Mutating a minibinder against the BS29-1 PAN domain

The target is the PAN domain of S-locus-specific glycoprotein BS29-1 from Brassica oleracea var. alboglabra.

Target sequence: CGEGDGFLRMSQMKLPETSEAVVDKRIGLKECREKCVRDCNCTGYANMDIMNGGSGCVMWTGELDDMRKYNAGGQDLYLKVA

Starting binder sequence: NKLNWQVDLKRRPNKLIVDAEADGVKLRLVMEFINGKYVITESSGTVKSFDSFIKYLNSLRKKYPKDAEELITFLEGLYSAFLN

Every structure and every effect on binding described here comes from computation rather than experiment.

What does mutating the binder's Phe82 to Gln do to affinity? It reduces predicted affinity, so the starting sequence remains the working design. Phe82, in the binder's second helix, rests against the target's Leu79 and Val81, while Gln finds no lasting contact. A polar amide is probably a poor substitute for a ring on this hydrophobic patch.

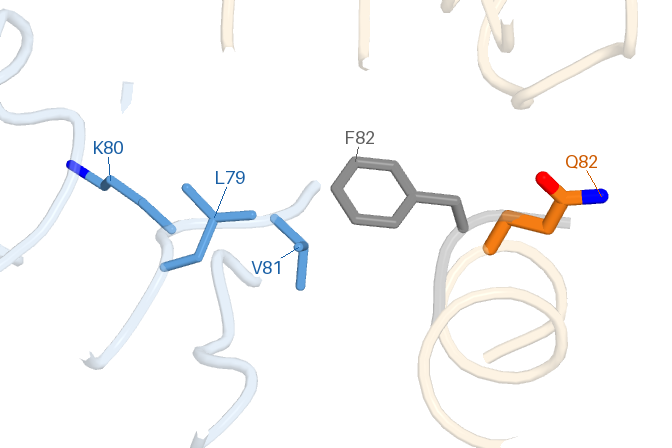
Phe82 to Gln beside target Leu79, Lys80 and Val81, with the old side chain gray, the new one orange and target residues blue. These views use one predicted model apiece and draw its polar contacts as dashes; some don't hold up in repeat predictions, and the text doesn't count them.

Does a candidate with Leu78 to Tyr and Ala81 to Asn bind better or worse? Worse; predicted binding drops. Both original helix residues lie against the target's Leu8. Tyr78 meets target Met10 instead, Asn81 only grazes Leu8, and the binder's Arg11 loses its backbone hydrogen bond to target Leu64. The patch may prefer compact nonpolar partners, though neither mutation is tested alone.

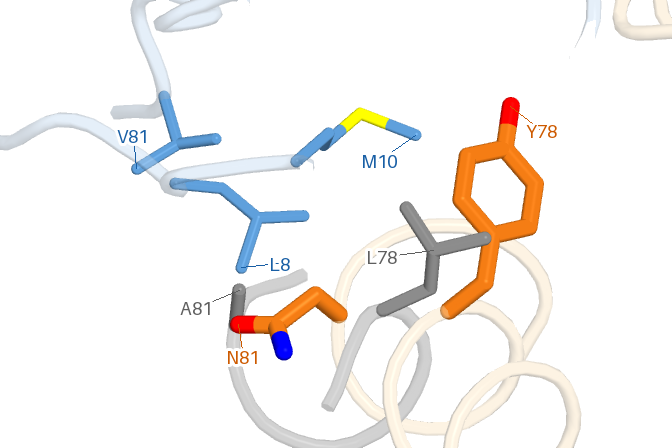
Leu78 to Tyr and Ala81 to Asn, with target Leu8, Met10 and Val81.

Would you expect Phe74 to Arg with Ala81 to Ile to destabilise the complex? Yes, it is likely greatly destabilised, and no reliable binding arrangement emerges. In the working design, Phe74 reaches from the helix to the target's Met10, Met13 and Lys69. Arg might be repelled by that lysine, or Ile might crowd target Leu8, but both are guesses.

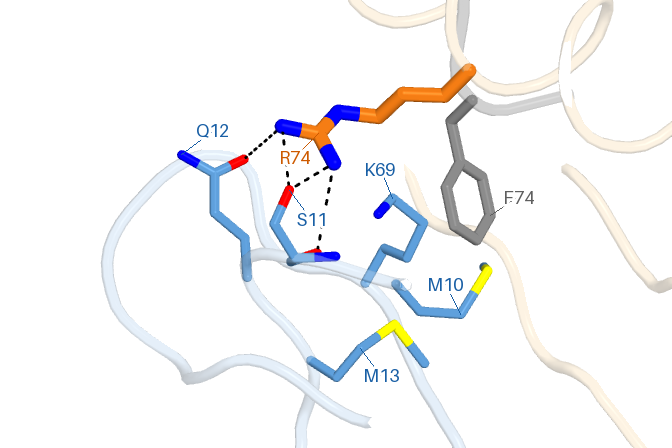
Phe74 to Arg, with target Met10, Ser11, Gln12, Met13 and Lys69.

Does Trp5 to Tyr compromise binding? It doesn't; it strengthens predicted binding, and this candidate becomes the working design. Both rings, on the binder's first strand, lie against the target's Lys69, Tyr70 and Asn71. With Tyr, the binder's Leu3 gains a backbone hydrogen bond to Asn71, although its Glu70 loses a salt bridge to Lys69. The smaller ring may let this end of the strand settle better.

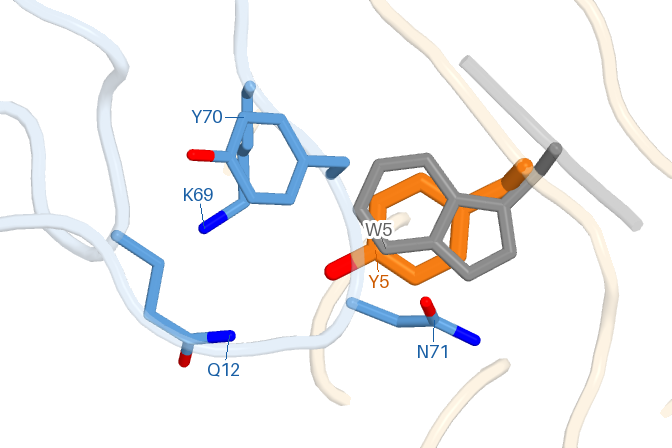
Trp5 to Tyr, with target Gln12, Lys69, Tyr70 and Asn71.

Would Val7 to Lys with Leu9 to Phe be a step backward? Yes, predicted binding worsens sharply, leaving no trustworthy model of the complex. These strand residues make backbone hydrogen bonds to the target's Lys69 and Met67, respectively, and Leu9 also nestles against target Met10 and Met67. Added charge near Lys69 or added bulk between the methionines could disrupt the strand pairing.

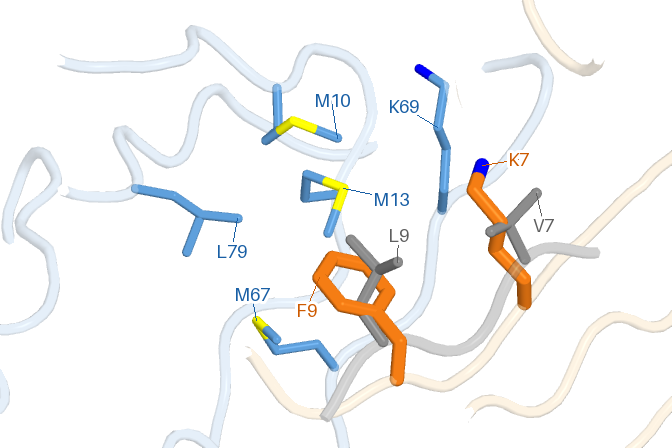
Val7 to Lys and Leu9 to Phe, with target Met10, Met13, Met67, Lys69 and Leu79.

What do Arg11 to Leu and Glu70 to Asp do to affinity? They leave predicted affinity about where it was, and the working design stays. On the strand, Leu11 keeps the backbone hydrogen bond and side-chain contact with the target's Leu64, trading target Leu79 for Thr43. Position 70, in the helix, only skims the target either way. Arginine's charge appears dispensable here.

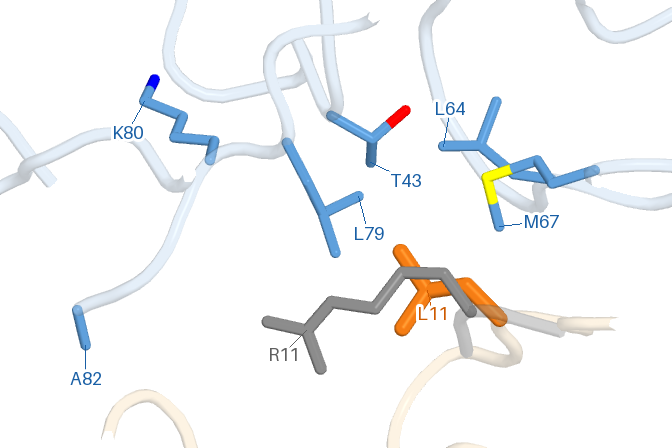
Arg11 to Leu, with target Thr43, Leu64, Met67, Leu79, Lys80 and Ala82.

Is a candidate with Tyr5 to Asp and Gly77 to Lys a better or worse binder? Much worse; predicted binding falls and the binder shifts on the target. Asp5 gives up the ring's contacts, merely brushing target Asn71. In the helix, Lys77 reaches target Leu8 and hydrogen bonds to the backbone of Arg9, but brings its positive charge near that arginine's. Either the lost ring or the repulsion could be responsible.

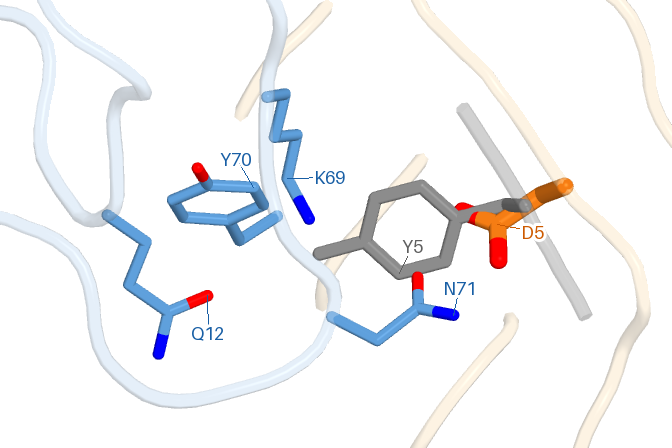
Tyr5 to Asp, with target Gln12, Lys69, Tyr70 and Asn71.

Should Lys2 to Arg with Tyr5 to Lys destabilise the complex? Yes, it is likely destabilised. Loop residue 2 hardly meets the target in either form. Lys5 retains target Asn71 but loses Lys69 and Tyr70, and the binder's Leu3 loses its hydrogen bond. The likelier cause is that a flexible, charged chain cannot replace a flat ring.

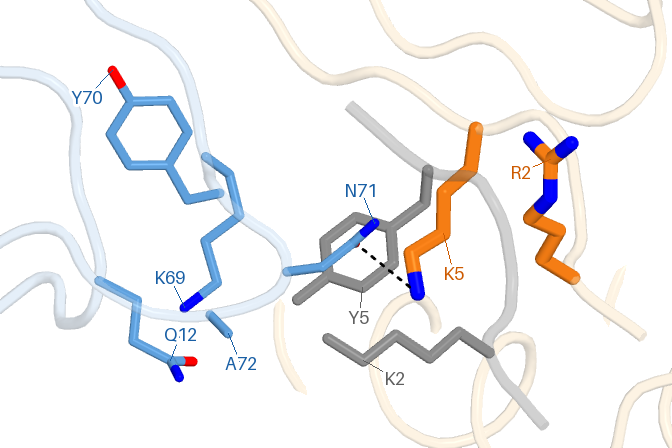
Lys2 to Arg and Tyr5 to Lys, with target Gln12, Lys69, Tyr70, Asn71 and Ala72.

Does Glu70 to Asp on its own compromise binding? No, predicted binding is intact, and Glu stays. Glu70 grazes the target's Gln12 and Asn71, and the shorter Asp grazes Gln12 and Lys69, so little is at stake. This also suggests that Arg11 to Leu was roughly neutral when the two came together.

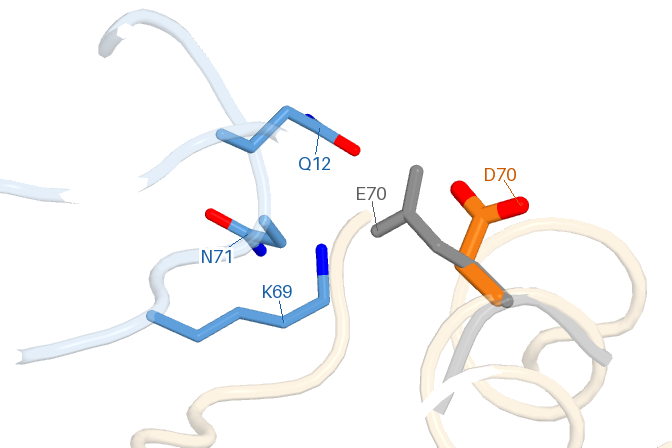
Glu70 to Asp, with target Gln12, Lys69 and Asn71.

Would Tyr5 to Trp with Gln6 to Glu set the binder back? Yes, predicted binding worsens. Glu6 adds a salt bridge from the strand to the target's Arg68, and the binder's Glu70 regains its bridge to Lys69. Yet the Leu3 hydrogen bond to target Asn71 disappears as Trp returns. This fits the earlier preference for Tyr, and shows that extra salt bridges need not improve a design.

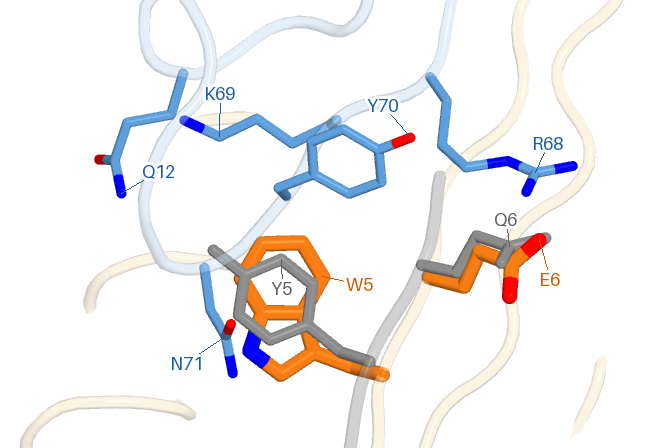
Tyr5 to Trp and Gln6 to Glu, with target Gln12, Arg68, Lys69, Tyr70 and Asn71.

How do Arg12 to Leu and Phe74 to Ser affect affinity? They greatly reduce predicted affinity. Arg12, on the strand, forms salt bridges with the target's Glu63 and Asp65 and a hydrogen bond to the Leu64 backbone; Leu can make none of these. Ser74 hydrogen bonds to target Lys69 but no longer reaches Met10 or Met13. Both losses plausibly contribute.

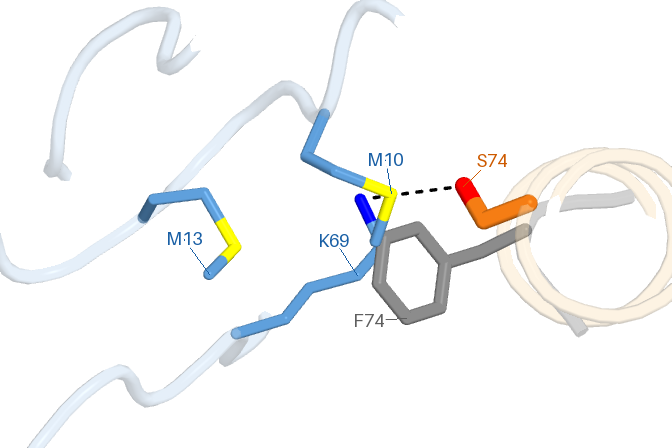
Phe74 to Ser, with target Met10, Met13 and Lys69.

Does the variant with Tyr5 to Phe and Arg11 to Thr bind better or worse? Far worse, according to the prediction. Phe5 touches the same target residues as Tyr. Thr11 keeps the backbone bond to target Leu64, but its side chain leaves Leu64 and Leu79 for Glu63. Since Leu is tolerated here, Thr may be too short or polar, although the missing hydroxyl at position 5 could also matter.

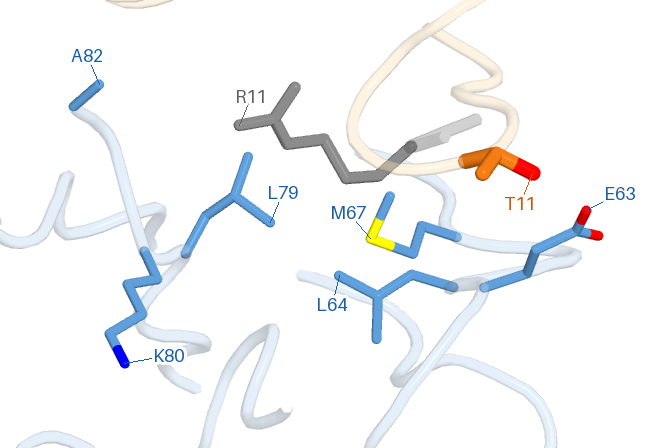
Arg11 to Thr, with target Glu63, Leu64, Met67, Leu79, Lys80 and Ala82.

Would you expect Arg12 to Leu with Glu70 to Val to destabilise the complex? Yes, the model points to a less stable complex. Leu12 again forfeits the salt bridges to target Glu63 and Asp65, while Val70 scarcely reaches Lys69. The binder's Tyr5 also slips off target Lys69 and Tyr70. Both candidates with Leu12 fare badly, suggesting that this acidic loop needs a positive partner.

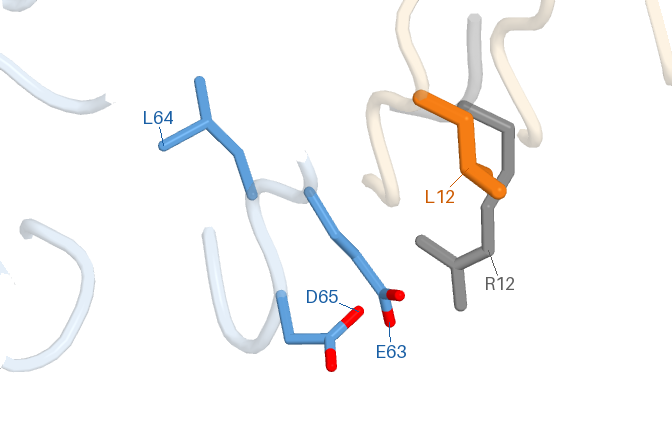
Arg12 to Leu, with target Glu63, Leu64 and Asp65.

Does Pro13 to Lys compromise binding? No, predicted binding is essentially unchanged, so Pro stays. This loop residue only brushes the target's Glu63, and Lys makes no persistent contact. Placing a positive charge near an acid apparently achieves little unless the two actually pair.

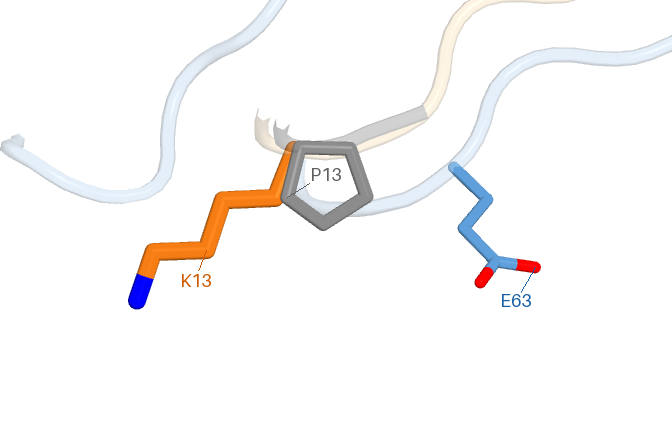
Pro13 to Lys, with target Glu63.

Would Arg12 to Lys with Phe74 to Gln be a step backward? No, it is a predicted step forward, and both mutations enter the working design. Lys12 preserves the salt bridges to the target's Glu63 and Asp65. Gln74 loses target Met13 but still touches Met10 and Lys69, adding hydrogen bonds to Ser11, Lys69 and the backbone of Arg9 and Ser11. The binder's Tyr5 and Glu70 gain hydrogen bonds to target Gln12 and Ser11, respectively. Gln may combine reach that Ser lacks with polarity that Phe lacks, though its effect is not isolated.

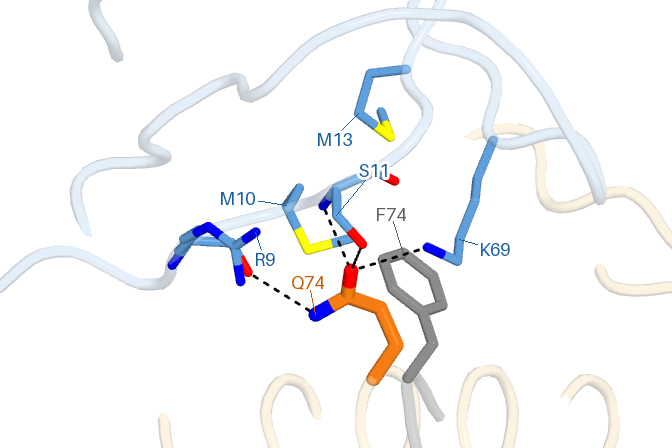
Phe74 to Gln, with target Arg9, Met10, Ser11, Met13 and Lys69.

What happens to affinity with Glu70 to Asp and Phe82 to His? Predicted affinity falls steeply, and the binder cannot be placed with any certainty. In the working design, Glu70 now engages the target's Ser11 and Lys69, while Phe82 covers Leu79 and Val81. The more polar His is the likelier culprit, given the earlier result with Gln82, but shortening Glu70 could also count.

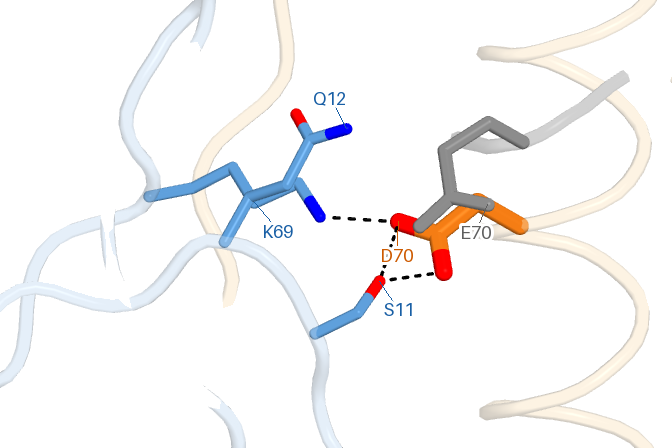
Glu70 to Asp, with target Ser11, Gln12 and Lys69.

Does a candidate with Arg11 to Leu and Gly77 to Glu bind better or worse? Better; predicted binding improves, and it becomes the working design. Leu11 holds the target's Leu64 as Arg did, Glu77 lightly touches target Leu8 and Arg9, and the binder's Ala81 regains contact with Leu8. These contacts do not clearly explain the gain. Glu may stabilise the helix better than Gly or complement Arg9's charge, although no salt bridge appears.

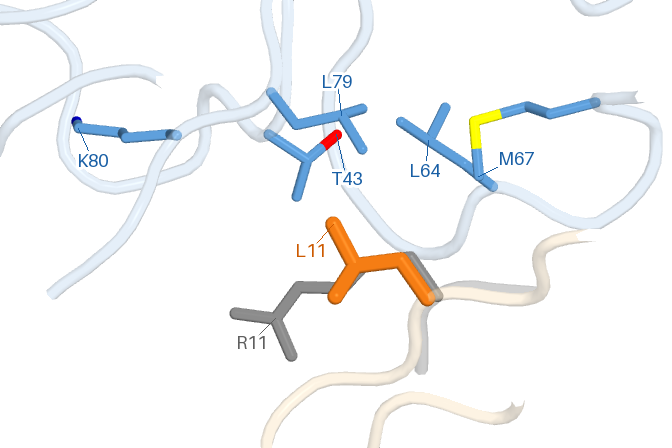
Arg11 to Leu, with target Thr43, Leu64, Met67, Leu79 and Lys80.

Would Glu70 to Asp alone destabilise this complex? No, stability likely stays the same, and Glu is kept. Asp preserves the salt bridge to the target's Lys69 and swaps a hydrogen bond with Ser11 for one with Gln12. Either acid seems to serve, which points further toward His82 as the cause of the earlier collapse.

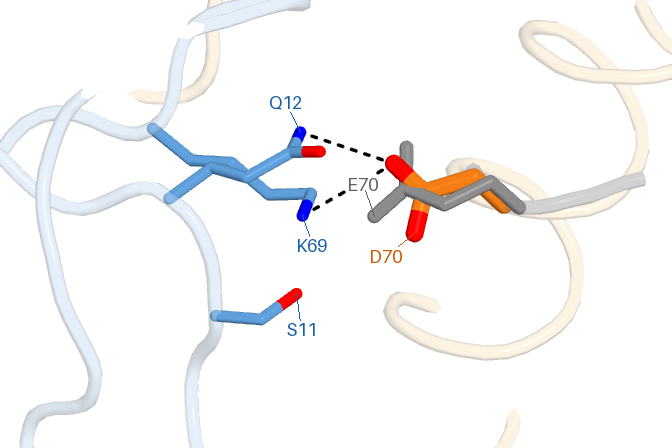
Glu70 to Asp, with target Ser11, Gln12 and Lys69.

The best design overall carries Trp5 to Tyr, Arg11 to Leu, Arg12 to Lys, Phe74 to Gln and Gly77 to Glu. It is predicted to bind far better than the starting design, with a confidently modelled interface.

Final binder sequence: NKLNYQVDLKLKPNKLIVDAEADGVKLRLVMEFINGKYVITESSGTVKSFDSFIKYLNSLRKKYPKDAEELITQLEELYSAFLN

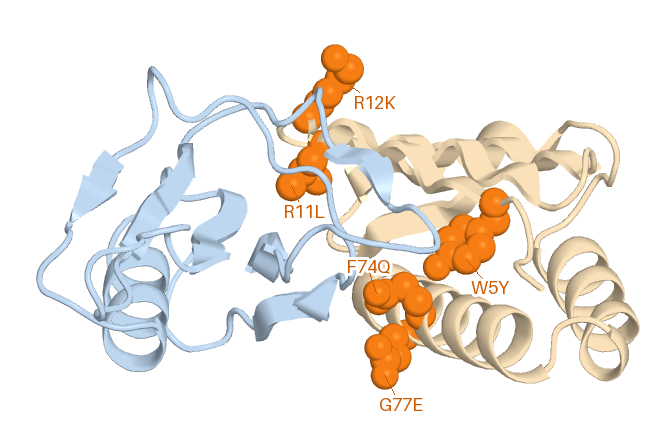
The whole final complex, with the target pale blue, the binder pale orange and the side chains that differ from the start as orange spheres.

The predictions favor a binder strand whose backbone pairs with the target's Lys69, Met67 and Leu64 through positions 7, 9 and 11. Along it, they favor Tyr5 against target Lys69 to Asn71, the nonpolar Val7 and Leu9, Asp8 beside target Arg68, Leu or Arg at 11, and a positive residue at 12 for target Glu63 and Asp65. On the helix, they favor Gln74 for hydrogen bonds around target Ser11, and nonpolar Leu78, Ala81 and Phe82 over the patch around target Leu8 and Val81. Either acid suits position 70, and Glu77 is part of the best combination.

The predictions discourage polar replacements for Phe82. With less certainty, because these mutations come in pairs, they also discourage charge at 5, Lys7 with Phe9, Thr at 11, loss of the charge at 12, Arg or Ser at 74, Lys near target Arg9, and larger residues at 78 and 81.